Side-chain swaps in a minibinder against venom allergen-1

The target was venom allergen-1 from Schizophora, a group of flies, and the sequence used may be a single domain of the protein. The binding site centred on a beta strand rich in aromatic and nonpolar residues, with a neighbouring helix and surrounding loops.

Target sequence: MKSTTSILLLACLIGFAVAEDYCNKDLCWYGTHVACGHNGQFARTCPKDAALVKIDQTLKDRIVADFNKKRNFIAGGGDSNHSPACRMATMEWDDELAKLAELNVKQCEMEHDDCHNTQSFPVSGQNLAWMTYFGTPHIPSLIDGSIQMWYDELKDSSMKYIRSYHQHEENAVIGHFTVNVADRNYRLGCAASTYTETGKDYSSFLFACNFAFTNVLDQPIYTDCARPAKDCATGVNPKYPNLCSTSEKYKVTFF

Starting minibinder, 65 residues: GKYIFQLVDHEKIGPRRYRVIADVFEQDDEGRMGKKVARLRLLLHVPSVRGTLPAAVAYYMKLAS

The two are predicted to dock like this:
């Protein structure tokens, strides 16, 4: 009786305590958390056909593999303008980050929300992409294109920005790439929506990925080394040998 | 043909005014992104839309077609 009562009470308290309070002001340095007071619905200003894209396990695996392939290439020194990385994380999917990305794409606007931080990820980064299409889209192709566009910013990046992140002197966009290759980004979650404005013959695809960490001004994006994965305490990922194993631990705070 | 416009960069430079870079890709019959065929560098005024950037690009696409 006492043990059964204690288990039931503990299970209820654990269930309640596991629920994140996104209205906690300590999560955000600015503005209102995207989930605070959110009822889960598309914004009233969205077109009537607005819908979430179904991101099943196959698509999750595709997204994760594409990020890790690109991170492995950079971490190995594959690009002549970027040195190998000491301790580049293997990314894994995170359902909480994905759920918060869903709330962003339910606004039907290409804009960052004010705050999407979590207890686990108090400095959560975000990349957004938007494109048009006609008729029935091929969702995997549009996702691939979104991630490729963020990655292609590498042509304007260099170790100058990797060793100490700052605004590009000619205002070239490098903010998506630098989030993509941030060494402490061991988790991500993504969401997408589609919608068609009344009377238009094309539709919109809005894609958001939320990350464990972000590109922080005056801080390294990743620590570079002469030999990739030199500082991986738990070994490398055999599938992506320039990345640390999924057992590697990362501190995802400013300092 | 059908085309995909991918927003590469944008900057709000005034009330309802945007500087925009977009890439244009062919869209094939299965809905896939195909060959990149152009990069557009635009200075847009958005007089009649809700002021979102996707709507601004869509307005330009209507005028360009």
């Amino acid at each position: 009786m006492k043990s059964t009562t204690s288990i039931l009470l503990l299970a209820c308290l654990i269930g309640f305590a596991v629920a994140e309070d996104y209205c906690n002001k300590d999560l955000c340095w600015y503005g209102t958390h995207v989930a605070c007071g959110h009822n889960g619905q598309f914004a009233r200003t969205c077109p009537k056909d607005a819908a979430l894209v179904k991101i099943d396990q196959t698509l999750k695996d595709r997204i994760v593999a594409d990020f890790n392939k690109k991170r492995n290439f950079i971490a190995g020194g594959g690009d002549s303008n970027h040195s190998p990385a000491c301790r580049m994380a293997t990314m894994e999917w995170d359902d909480e980050l994905a759920k918060l990305a869903e709330l962003n794409v339910k606004q039907c606007e290409m804009e960052h929300d004010d705050c999407h931080n979590t207890q686990s990820f108090p400095v959560s980064g975000q990349n957004l992409a938007w494109m048009t299409y006609f008729g029935t889209p091929h969702i995997p192709s549009l996702i691939d294109g979104s991630i490729q566009m963020w990655y292609d910013e590498l042509k304007d990046s260099s170790m100058k920005y990797i060793r100490s992140y700052h605004q590009h002197e000619e205002n070239a966009v490098i903010g998506h790439f630098t989030v993509n290759v941030a060494d402490r980004n061991y988790r991500l979650g993504c969401a997408a929506s589609t919608y068609t404005e009344t009377g238009k013959d094309y539709s919109s695809f809005l894609f958001a990925c939320n990350f464990a960490f972000t590109n922080v001004l005056d801080q390294p994006i990743y620590t570079d080394c002469a030999r990739p994965a030199k500082d991986c305490a738990t070994g490398v990922n055999p599938k992506y040998p320039n990345l640390c194993s999924t057992s590697e631990k990362y501190k995802v705070t400013f300092f | 043909g059908k085309y995909i416009f991918q927003l590469v960069d944008h900057e709000k430079i005034g009330p309802r005014r945007y500087r925009v870079i977009a890439d244009v890709f062919e869209q094939d019959d299965e809905g896939r992104m195909g060959k990149k065929v152009a990069r557009l560098r635009l200075l847009l005024h958005v007089p009649s839309v809700r002021g979102t950037l996707p709507a601004a690009v869509a307005y330009y696409m209507k005028l360009a077609s």

All structures and outcomes here were computed, and none was measured in an experiment. In the starting model, the binder's first strand paired with the target's strand through backbone hydrogen bonds, from binder Phe5 to target Thr132 and from binder Leu7 to target Trp130. A binder loop lay against target His138 and Ser141, and the binder's helix rested on target Trp130 and Tyr202. Each mutant was made from the running best, initially this design, and compared with it.

The first mutant, with glutamate in place of binder Ile4, was predicted to weaken binding greatly. The isoleucine, on the first strand, had nestled against target Met131 and Tyr133, and with glutamate the binder could not be placed reliably. Burying a charge among those side chains was probably too costly.

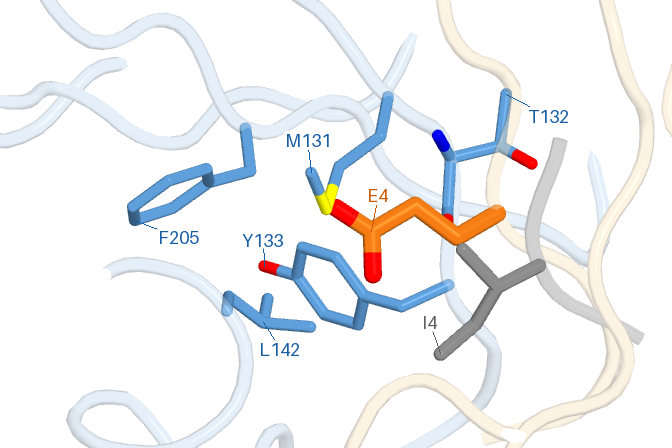
Glutamate (orange) in place of binder Ile4 (gray), overlaid on the earlier pose, with target Met131, Thr132, Tyr133, Leu142 and Phe205 (blue). In every panel, a dashed line is a polar contact in that particular model; the discussion ignores those that don't recur across predictions.

Methionine in place of Val57, in the binder's helix, was predicted to be harmless but no help. Both side chains lay against target Trp130, so one nonpolar residue apparently stood in for the other. Valine stayed.

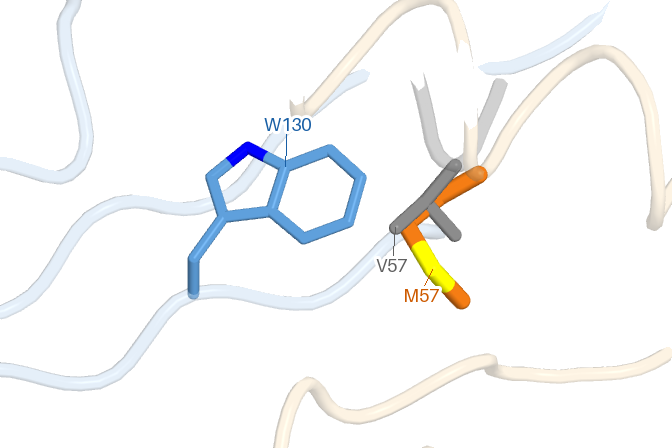
Methionine in place of binder Val57, with target Trp130.

Arginine in place of Met33, in the binder's loop, scored far below the running best. Methionine had leaned on target Met131 while its backbone hydrogen-bonded to target Ser141. The mutant had no trustworthy bound arrangement, suggesting that a charged group suited this nonpolar contact poorly.

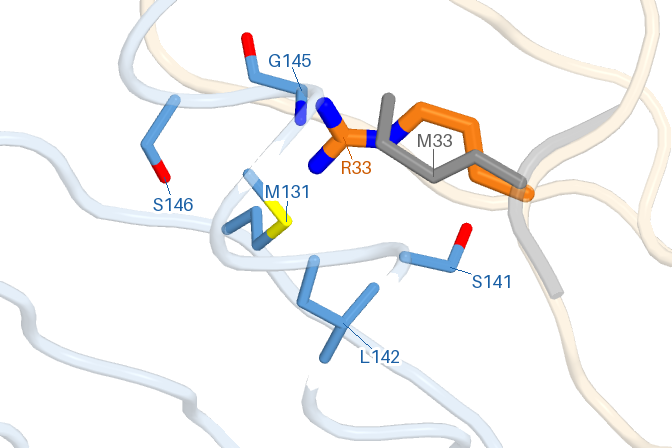
Arginine in place of binder Met33, overlaid on the earlier pose, with target Met131, Ser141, Leu142, Gly145 and Ser146.

With tryptophan in place of Met61, in the binder's helix, the predicted effect was neutral, and the swap was not kept. Methionine had touched target Thr132 and Tyr202, whereas tryptophan found no lasting partner. Binder Val57 and Ala58 also lost contacts, but binder Arg50 reached target Glu109 and binder Pro54 reached target Tyr202, perhaps compensating.

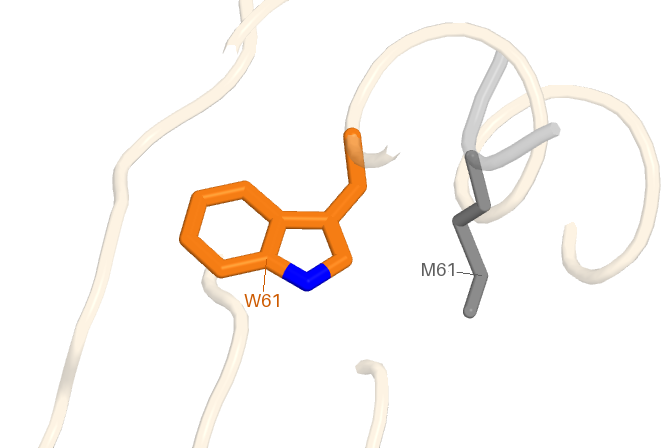
Tryptophan in place of binder Met61, with the old binder overlaid on the new pose.

Tryptophan in place of Lys62, the next residue of that helix, scored level with the running best and was left behind. Lysine had made no steady contact, and the large ring only grazed target Lys200, apparently too lightly to matter.

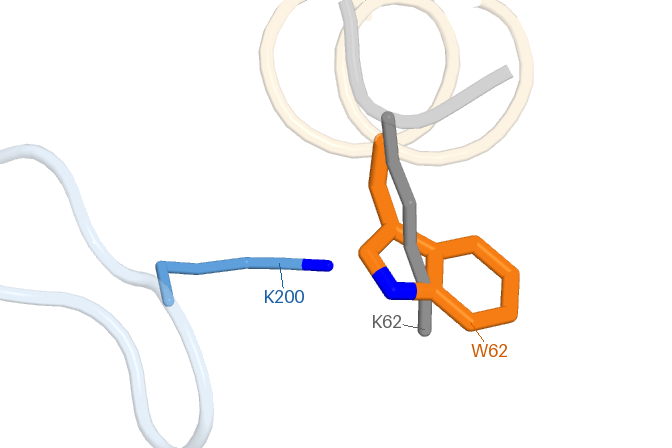
Tryptophan in place of binder Lys62, with target Lys200.

Proline in place of Thr52, early in the binder's helix, was predicted to strengthen binding, and this mutant became the running best. Neither residue held a target contact, but the surroundings changed. Binder Arg50 gained hydrogen bonds to the backbone of target Thr45 and Cys108, and binder Leu53 settled against target Trp130. Meanwhile, binder Val57, Ala58 and Met61 let go of target Trp130, Tyr202 and Thr132, respectively. Proline restricts the backbone and may have reseated the helix.

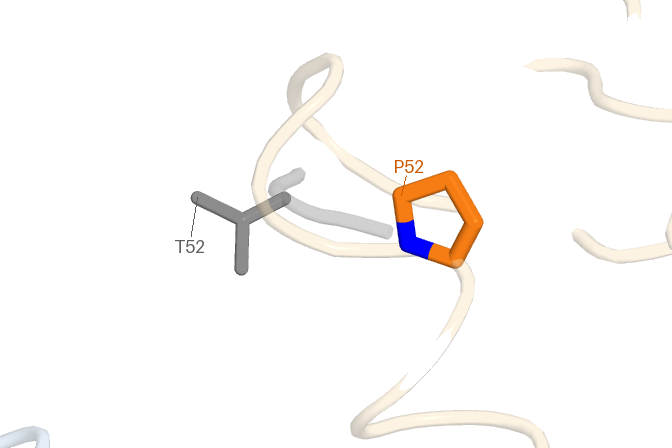
Proline in place of binder Thr52, with the old binder overlaid on the new pose.

Valine in place of Phe5, on the binder's first strand, left predicted binding about the same, so phenylalanine remained. The hydrogen bonds to target Thr132 came from this residue's backbone, and valine, which favors strands, preserved them.

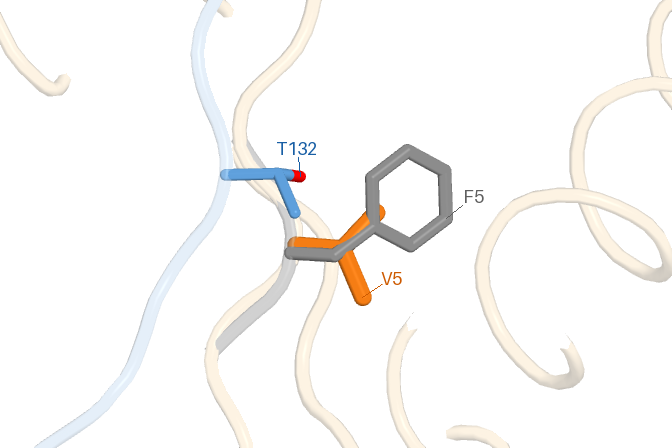
Valine in place of binder Phe5, with target Thr132.

Lysine in place of Leu43, on the binder's third strand, was predicted to be helpful and joined Pro52 in the running best. Neither side chain engaged the target steadily. Binder Arg50 gained a hydrogen bond to the backbone of target Gln107 and lost a salt bridge to target Glu197, an exchange that did not clearly explain the gain.

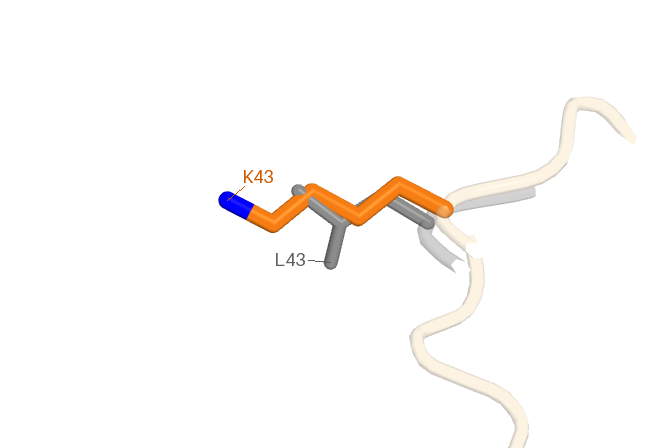
Lysine in place of binder Leu43.

For phenylalanine in place of His10, on the binder's first strand, the predicted effect was strongly negative. Both rings merely brushed target Met110. Elsewhere, binder Arg50 lost hydrogen bonds to target Thr45 and Gln107, and binder Leu53 left target Met131, although binder Phe5 and Leu7 gained packing against target Thr132 and Met110, respectively. The local contact did not account for so large a drop.

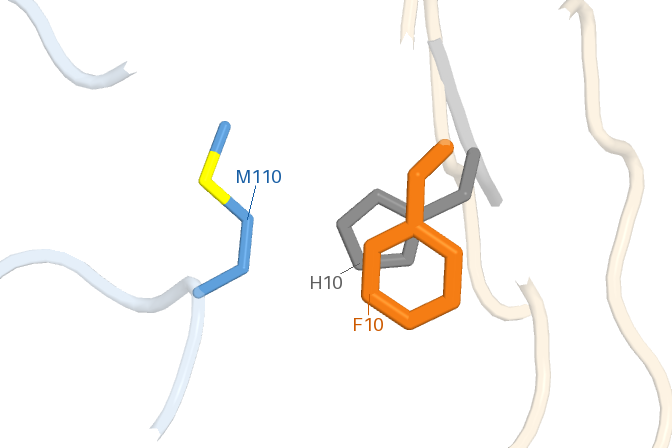
Phenylalanine in place of binder His10, with target Met110.

The mutant with histidine in place of binder Phe5 was predicted to bind more weakly. The strand's hydrogen bonds to target Thr132 survived, but the binder shifted, and its Arg50 lost hydrogen bonds to target Thr45 and Gln107. Since valine had been tolerated, nonpolar character probably mattered more here than a ring.

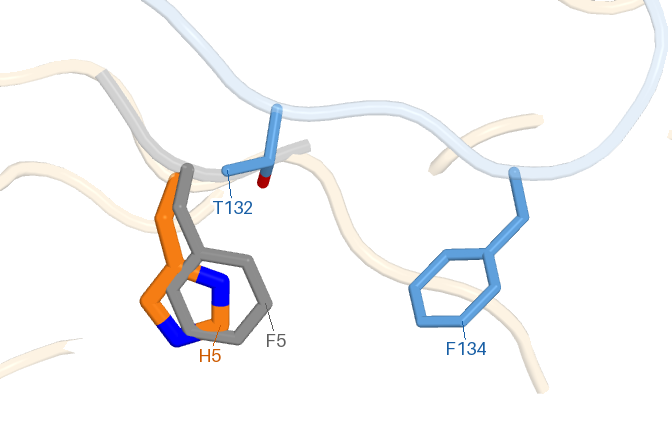
Histidine in place of binder Phe5, with target Thr132 and Phe134.

Proline in place of Leu53, in the binder's helix, was predicted to be very harmful. Leucine had spanned target Trp130, Met131 and Thr132. Proline kept none of these contacts, and binder Arg50 lost its hydrogen bonds to target Thr45 and Gln107. The likely cause was lost hydrophobic packing, perhaps compounded by strain from consecutive prolines.

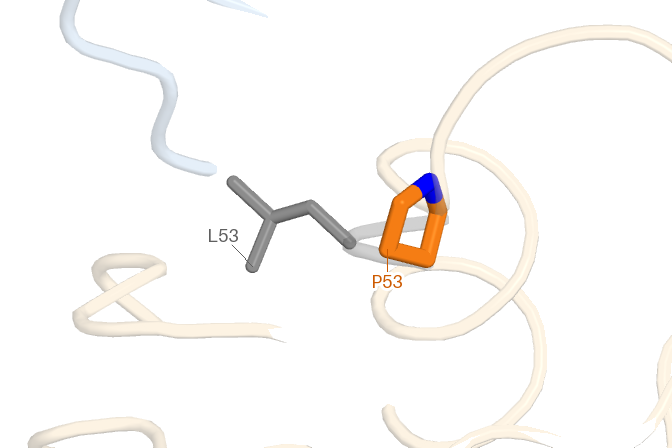
Proline in place of binder Leu53, with the old binder overlaid on the new pose.

Aspartate in place of Arg32, in the binder's loop, scored far below the running best. Arginine had lain along target His138 and Ser141, and without it the binder's placement became uncertain. Aspartate is both shorter and oppositely charged, and either difference could have been responsible.

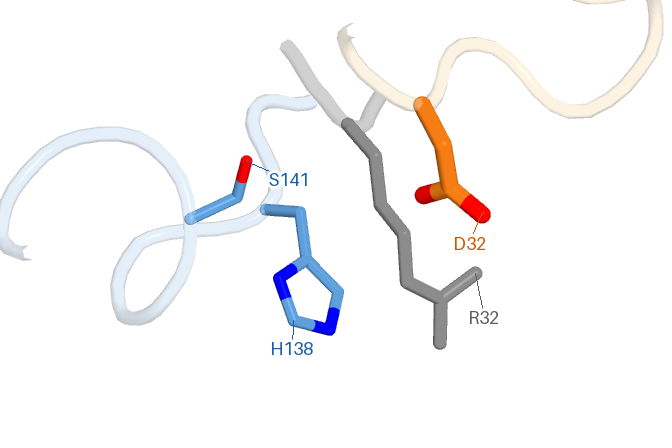
Aspartate in place of binder Arg32, overlaid on the earlier pose, with target His138 and Ser141.

With isoleucine in place of Pro52 in its helix, the binder was predicted to bind much more tightly, and this mutant, still carrying Lys43, became the running best. Proline had lacked a steady contact, while isoleucine just reached target Trp130. Binder Phe5 lost a hydrogen bond to target Thr132 but kept its strand pairing, and binder Arg50 lost bonds to the target's Thr45 side chain and Gln107 backbone. Rising hydrophobicity near Trp130 would fit the order of threonine, proline and isoleucine, but so light a touch hardly explained the size of the gain.

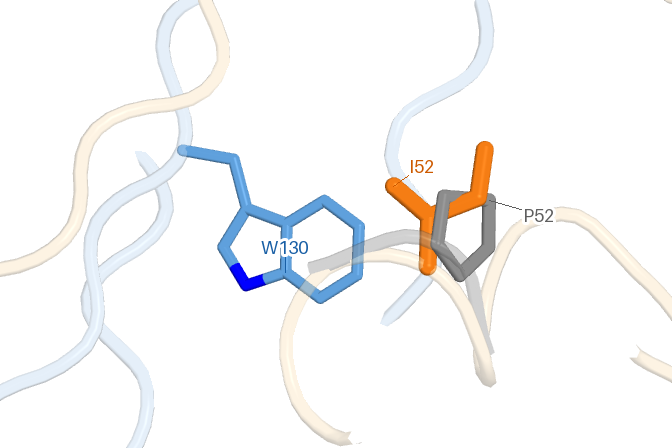
Isoleucine in place of binder Pro52, with target Trp130.

Alanine in place of Arg50, in the binder's helix, scored about even with the running best and was not adopted. Arginine had hydrogen-bonded to the backbone of target Thr45 and met target Glu109 through both packing and a salt bridge. Alanine kept only the packing. The polar contacts seemed to add little, as often happens where water competes for them.

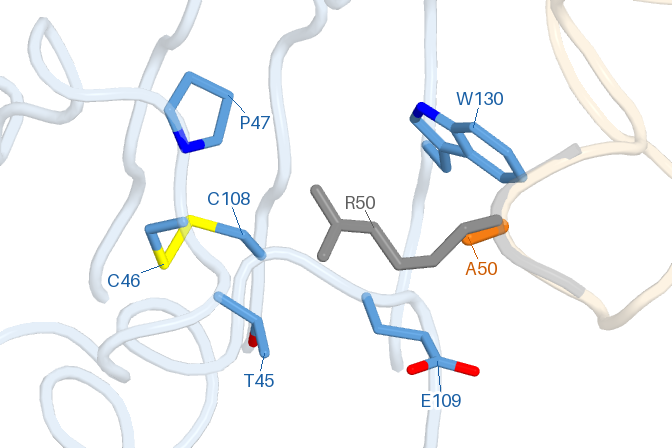
Alanine in place of binder Arg50, with target residues including Thr45, Cys108 and Glu109.

Tyrosine in place of binder Arg50 was predicted to weaken binding. It rested against target Glu109 and hydrogen-bonded to it, giving up the salt bridge and the bond to target Thr45. Binder Ile4 and Met61 gained contacts with target Leu142 and Phe134, respectively. Because alanine had shed arginine's polar contacts harmlessly, the rigid, bulky ring was the likelier problem.

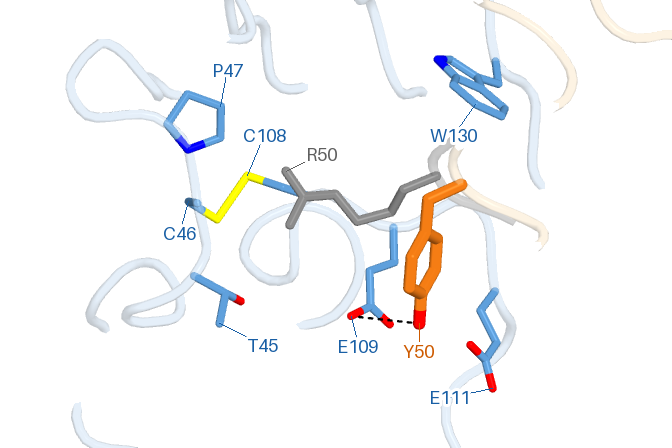
Tyrosine in place of binder Arg50, with target residues including Thr45, Glu109 and Glu111.

The best design overall carried lysine in place of Leu43 and isoleucine in place of Thr52. It scored far above the starting design, and its interface was predicted with confidence.

Final sequence: GKYIFQLVDHEKIGPRRYRVIADVFEQDDEGRMGKKVARLRLKLHVPSVRGILPAAVAYYMKLAS

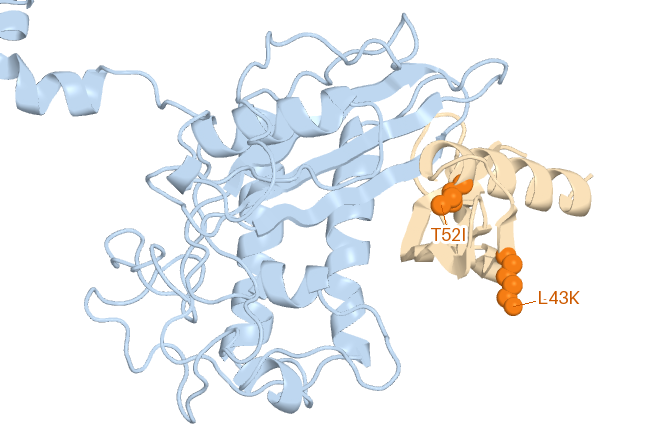
The final complex, with the target pale blue, the binder pale orange and the side chains that differ from the start as orange spheres.

For this target, the predictions favored a binder that paired the backbone of its positions 5 and 7 with target Thr132 and Trp130 and surrounded that pairing with nonpolar side chains. Binder Ile4, Met33 and Leu53 converged on target Met131, while binder Arg32 lay against target His138 and Ser141. On the binder, the predictions also preferred isoleucine at 52 and, for unclear reasons, lysine at 43 and histidine at 10. They accepted phenylalanine or valine at 5, arginine or alanine at 50, and some variation late in the helix. The swaps to avoid were those that put a charge at 4 or 33, aspartate at 32, proline at 53, phenylalanine at 10 and, less severely, histidine at 5 or tyrosine at 50.